Biochemist: How does a minibinder grip a helical surface made largely of methionines, greasy and flexible, with acidic residues scattered among them? That is the site on this DUF2059 domain-containing protein from Marivita.

Target: MKHVLSIVLFVTLPISALAETQLERLETISEQMTSGMFEAMIRMVEKEGGNPAPLRDAIPDSTWNDVYRDAGACLLDRYTNASSASVVDDMLDRMEAFIPQIAEMDLETMEEDTDFLPEGISEEFSLQVNSECGLTNLMMERMEESGFMAAMMQSMMEIDAQ

Starting binder: MKKRPKAFRRLHLAFAGMYLNKAEREGPPEDLPELRRIRALLEAAERNGADEEEYDAVRDALKAFERRR

Predicted structure:
């Protein structure tokens, strides 16, 4: 659960004007990481003998609106309070450095490649923040609205029956 | 049956977790489609040899949710 939820719900977002550059960086990171993660899941389905087309047709919108920005501000505030602005900045640097690798990412190795959590921030804390700030729900809603949840469920069932 | 990669088995558990989160948000109608999906994903993950610790975490969360209904 946490490994794939981290993959899909990786990231997010802003503290008021004082953290505005971190917010803008995080928005950019989130958009690219989220899009790349859906593509990586689709590649896994195709590799396992499934039909990727229904999934490609259902890739959720990864762009931010004001609700997403508010959720990200919540996350950045929580991470900063648990650590520091400089620690969060380092996390953002590492995430940005990884983005070019997502196009070729293999989900089998992703856990090792995507450990961006800084010292002092546990996986449990990060999942709690994702939930409390509403990021988990926001991404789930987009996946449902686009049809990706249903398409992935169908693809996994078809592959399992082979 | 073809042996499936670890990441694919983890996708089953991740999607089970996402459906469980949805069920928790919506409250407990007696006959949520999400519960049927979660059970199907857990069964498939078990058949495919999912990691026991990861599997148990999702199964236990489902049990806790069902008790609250």

Structural biologist: Structures and outcomes here are all computed, not measured, with each effect judged by comparing predicted interfaces. Each step mutates the binder and is compared with the parent, the best design so far.

Biochemist: Take Pro5 to Ala with Ala14 to Leu. Pro5, in the opening loop, lies against target Glu48 and Glu108; Ala14, in helix 1, has no steady contact. Beneficial, detrimental or neutral?

Structural biologist: Neutral, as predicted, so the parent stays. Ala5 meets target Met44 and makes a backbone hydrogen bond to Glu48, while Leu14 only grazes target Met41, probably burying little.

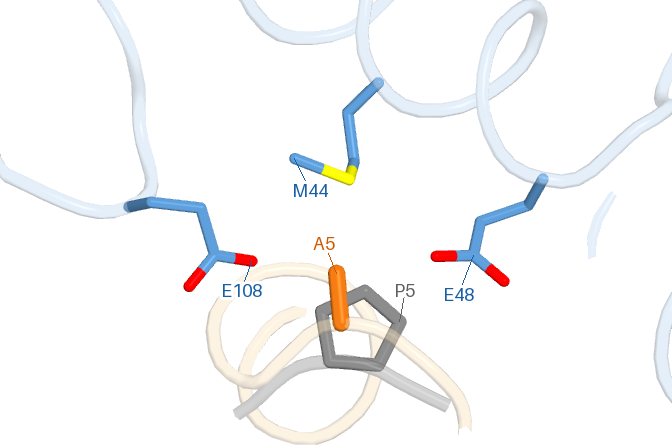
Pro5 to Ala near target Met44, Glu48 and Glu108, with the old side chain gray, the new one orange and target residues blue. The close-ups each come from a single predicted structure, whose polar contacts are dashed; a bond that most other predictions lack is treated as absent in the text.

Biochemist: Phe15, in helix 1, nestles among target Met143, Met149, Met152 and Met156. Does Phe15 to His gain or lose affinity?

Structural biologist: It loses predicted affinity. His15 hydrogen-bonds to the backbone of target Met149 and reaches Met153, but gives up Met143. A smaller, polar ring probably suits this greasy cluster less well.

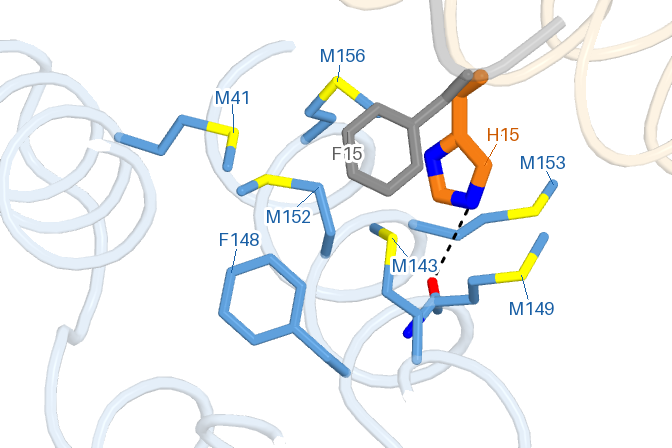
Phe15 to His among target Met143, Met149, Met152, Met153 and Met156.

Biochemist: Now Phe15 to Arg, from that same cluster, with Phe8 to Ser. Phe8, also in helix 1, touches target Met44, Glu48, Met156 and Ile159. Does this outperform the parent?

Structural biologist: No, it is predicted to do far worse, and the binder cannot be placed with confidence. Removing both rings and introducing a charge among methionines are plausible causes, but their shares are unknown.

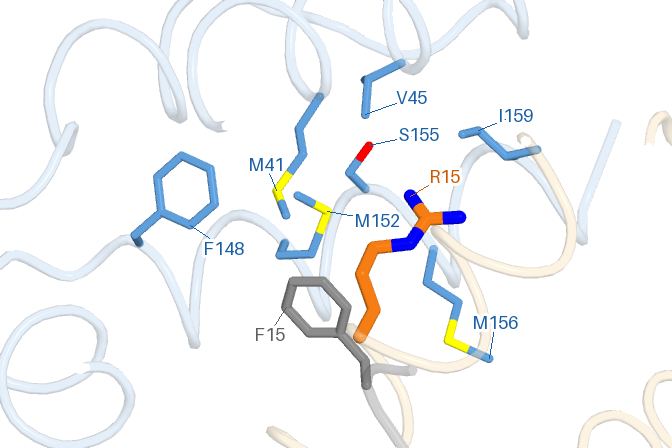
Phe15 to Arg, with target Met41, Phe148, Met152 and Met156.

Biochemist: Glu54, in helix 3, makes no lasting target contact. How would you label Glu54 to Gln?

Structural biologist: Neutral in the prediction, and not kept. Gln54 also stays clear of the target, so that charge seems to matter little.

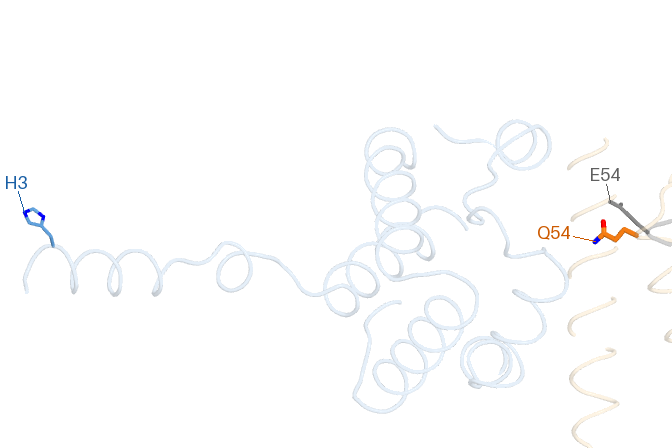
Glu54 to Gln, with target His3.

Biochemist: The binder's Leu41, in helix 2, rests on target Met153. Does Leu41 to Glu raise or lower affinity?

Structural biologist: It lowers predicted affinity. The modelled pose is uncertain, so I can't describe new contacts. A carboxylate is probably a poor neighbor for methionine.

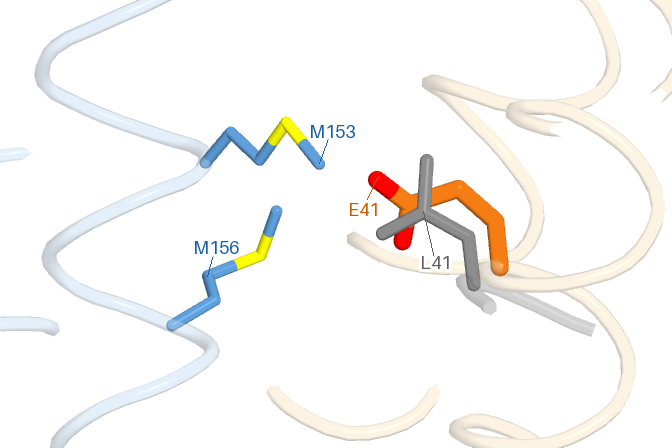
Leu41 to Glu near target Met153 and Met156.

Biochemist: Ala16, in helix 1, has no consistent partner on the target. Does Ala16 to Met beat the parent?

Structural biologist: Yes, by a large predicted margin, and it becomes the parent. Met16 reaches target Met153, and the pose shifts. Binder Leu11 gains target Met156 and binder Arg25 forms a salt bridge with target Glu144, while binder His12 loses its hydrogen bond to target Asp160. The longer nonpolar chain likely fills space that alanine leaves empty.

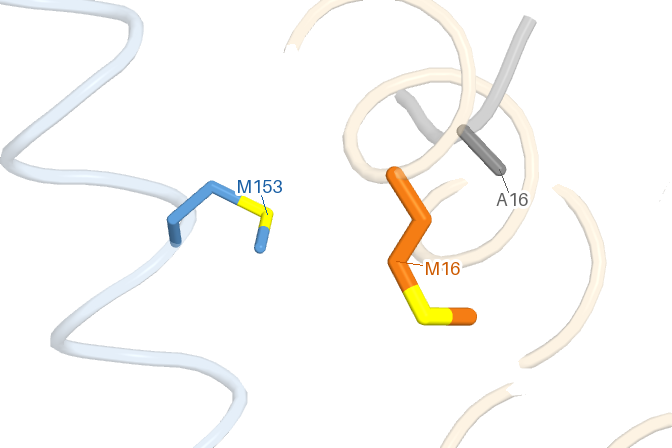
Ala16 to Met beside target Met153.

Biochemist: What label fits His12 to Met with Lys63 to Thr? His12, in helix 1, touches target Met156, and Lys63, in helix 3, touches target Met157.

Structural biologist: Beneficial, by prediction, and both carry forward. Met12 spans target Met152 and Met156, and Thr63 keeps Met157. With histidine's hydrogen bond already gone, a flexible nonpolar chain may fit better, though either mutation could be responsible.

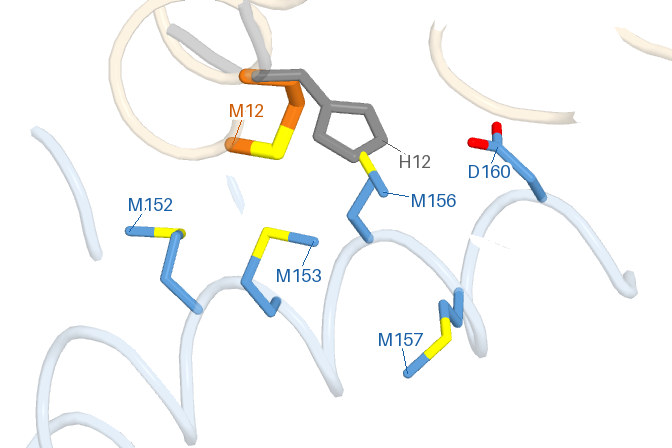
His12 to Met near target Met152, Met156 and Asp160.

Biochemist: Try Met18 to Ser with Arg67 to Met. Met18, in helix 1, covers target Met140, Met143 and Met149; Arg67, in helix 3, just brushes target Met157. Is affinity gained or lost?

Structural biologist: Lost, in the model. Ser18 retains only target Met149, and binder Met67 finds no stable partner. I suspect the lost packing at 18, although the pair doesn't isolate it.

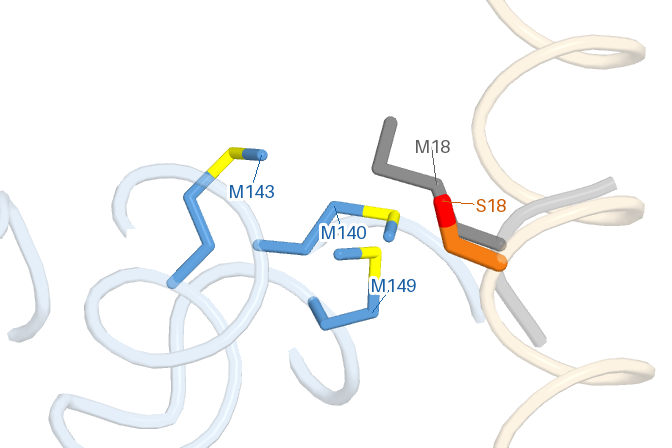
Met18 to Ser facing target Met140, Met143 and Met149.

Biochemist: In helix 3, Ala57 has no regular contact and Leu62 leans on target Met153. Does Ala57 to Arg with Leu62 to Val outperform the parent?

Structural biologist: Yes, it is predicted to, and this is the new parent. Yet Arg57 makes no steady contact, and Val62 hardly reaches target Met153. The contacts don't explain the gain.

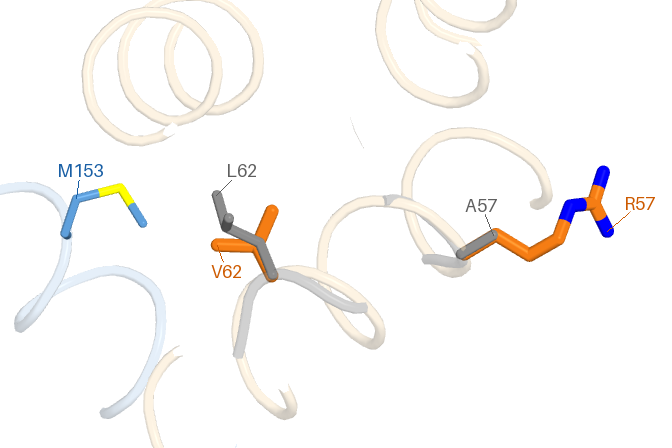
Leu62 to Val and Ala57 to Arg, with target Met153.

Biochemist: Consider Lys6 to Tyr with Met12 to Trp. Lys6, early in helix 1, now has no steady partner; Met12 lies on target Met152 and Met156. Helpful, harmful or neutral?

Structural biologist: Very harmful to predicted binding. Tyr6 meets target Glu112, and Trp12 adds target Ser155 to both methionines, but binder Ala7 loses target Met44 and Glu108, and binder Arg10 loses its salt bridge. Either bulky ring might be unseating this end of the helix.

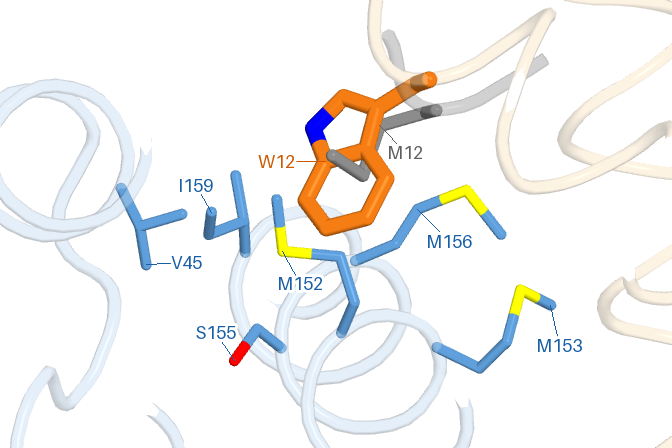
Met12 to Trp near target Met152, Ser155 and Met156.

Biochemist: Phe8 now sits against target Met44, Glu48 and Ile159. What does Phe8 to Ile do to affinity?

Structural biologist: Predicted affinity falls sharply. Ile8 keeps target Met44 and picks up Leu107, but loses Glu48 and Ile159, and binder Arg4 loses its hydrogen bonds to their backbones. Greasiness alone seems insufficient; the ring's reach and flat shape probably matter.

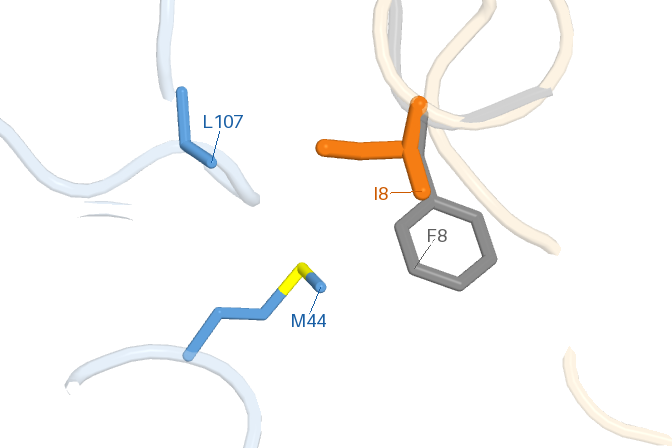
Phe8 to Ile with target Met44 and Leu107, the old binder laid onto the new pose.

Biochemist: Does Lys6 to Asn with Met18 to Ala outdo the parent? Lys6 is unpartnered, and Met18 covers target Met140, Met143 and Met149.

Structural biologist: No, it falls far short in the prediction. Asn6 is also unpartnered, and Ala18, like serine, keeps only target Met149. That again suggests position 18 needs length, though Asn6 may contribute.

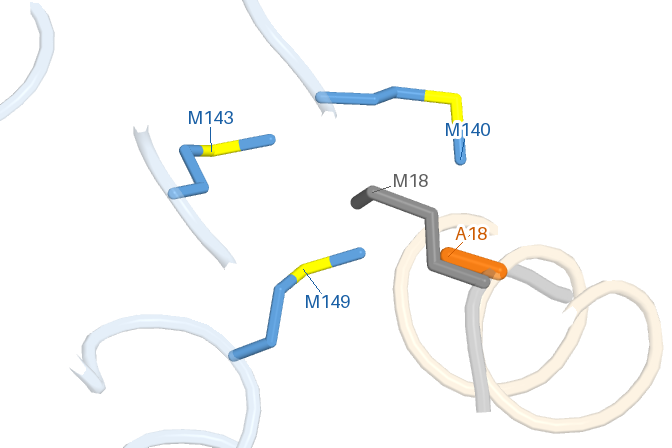
Met18 to Ala facing target Met140, Met143 and Met149.

Biochemist: Arg4, in the opening loop, forms a salt bridge with target Glu48 and hydrogen-bonds to the backbones of Glu48 and Ile159. Your label for Arg4 to Gln?

Structural biologist: Neutral, as computed, so arginine stays. Gln4 simply rests against target Glu48. The lost bonds may be worth little because water competes for them.

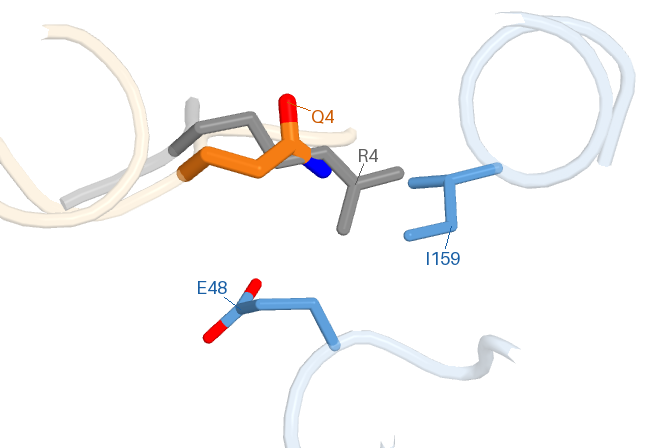
Arg4 to Gln near target Glu48 and Ile159.

Biochemist: Phe8 to Met with Met12 to Tyr alters the residues touching target Met44, Glu48 and Ile159, and target Met152 and Met156, respectively. Does affinity rise or fall?

Structural biologist: It is predicted to fall. Met8 misses target Ile159, as isoleucine does. Tyr12 keeps both methionines and hydrogen-bonds to target Ser155. The missing ring at 8 may be the cost, but tyrosine could share it.

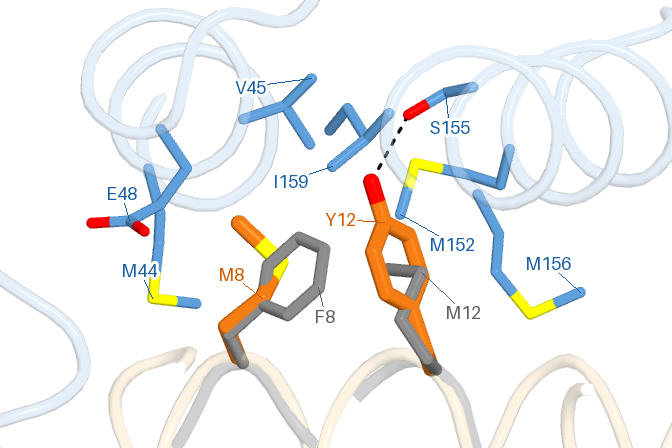
Phe8 to Met and Met12 to Tyr, with target Met44, Glu48, Met152, Ser155, Met156 and Ile159.

Biochemist: Pair Met12 to Tyr with Thr63 to Phe instead. Met12 touches target Met152 and Met156, and Thr63 touches target Met157. Does that surpass the parent?

Structural biologist: No, it underperforms in the model. Tyr12 adds target Val45 and hydrogen bonds to Ser155 and the Met152 backbone; Phe63 spreads over target Met156, Met157 and Asp160. But binder Arg59 loses target Met156, and binder Glu66 loses Met157. The rings may crowd out their neighbors.

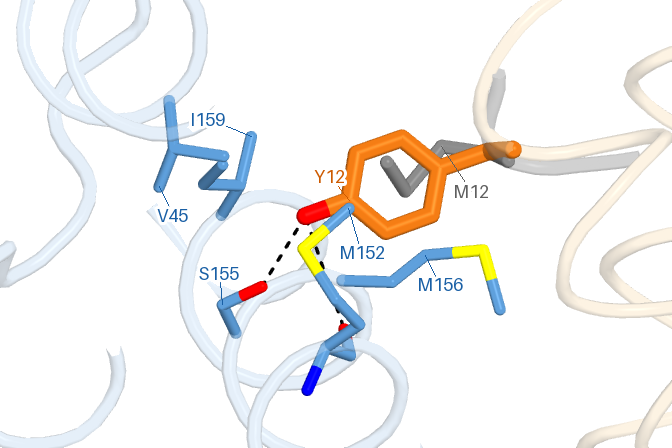
Met12 to Tyr near target Val45, Met152, Ser155 and Met156.

Biochemist: Arg10, in helix 1, makes a salt bridge with target Glu111. Is Arg10 to His beneficial, detrimental or neutral?

Structural biologist: Neutral for predicted binding, and the parent stands. His10 has no steady contact, so this bridge also appears dispensable.

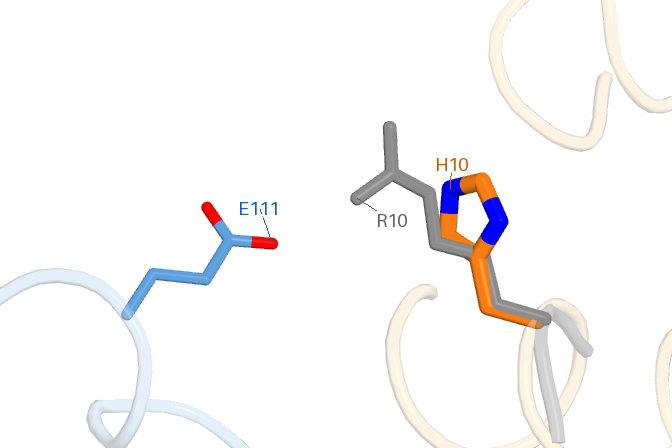
Arg10 to His near target Glu111.

Biochemist: Met16 lies on target Met153 and Met156, and Met18 on target Met140, Met143 and Met149. Does Met16 to His with Met18 to Ala gain or lose affinity?

Structural biologist: It loses predicted affinity. His16 lets go of target Met153, and Ala18 of target Met143. Both losses of nonpolar packing plausibly count.

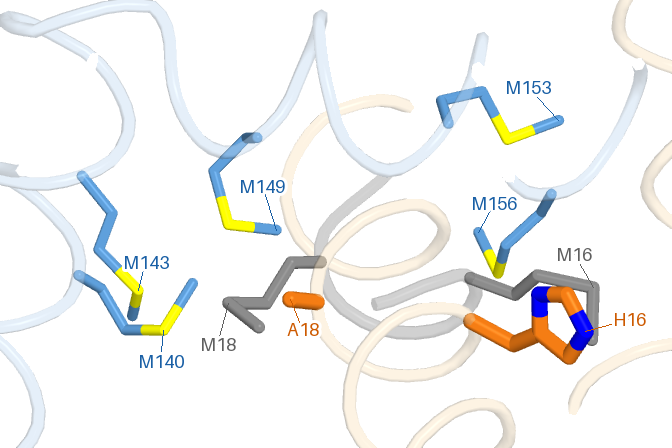
Met18 to Ala and Met16 to His, with target Met140, Met143, Met149, Met153 and Met156.

Biochemist: Which design comes out best overall?

Structural biologist: The one carrying Ala16 to Met, His12 to Met, Lys63 to Thr, Ala57 to Arg and Leu62 to Val. It is predicted to bind far better than the start, with a confidently modelled interface.

Final binder: MKKRPKAFRRLMLAFMGMYLNKAEREGPPEDLPELRRIRALLEAAERNGADEEEYDRVRDAVTAFERRR

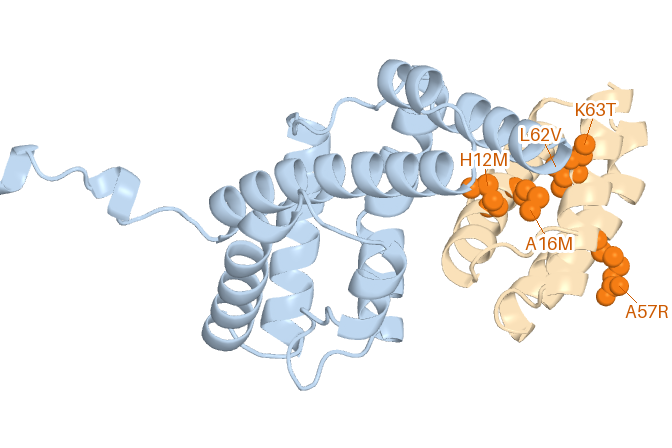
The final complex, with the target pale blue, the binder pale orange and side chains that differ from the start as orange spheres.

Biochemist: So what does this target want from a binder?

Structural biologist: The predictions favor a nonpolar face on helix 1, shaped to the target's methionines. They favor phenylalanine at binder position 8, against target Met44 and Ile159, and at 15, among target Met41, Met143, Phe148, Met149 and Met152. Methionine at 16, reaching target Met153 and Met156, gives the clearest gain. Methionine also looks best at 12 and 18, although that evidence comes from paired mutations. Helix 3 adds contacts with target Met156, Met157 and Asp160.

The salt bridges from binder Arg4 and Arg10 each seem optional. The predictions disfavor polar or charged side chains at binder positions 15 and 41, replacing the ring at 8 and, less certainly, shortening 18 or putting bulky aromatics at 12, even ones that add hydrogen bonds.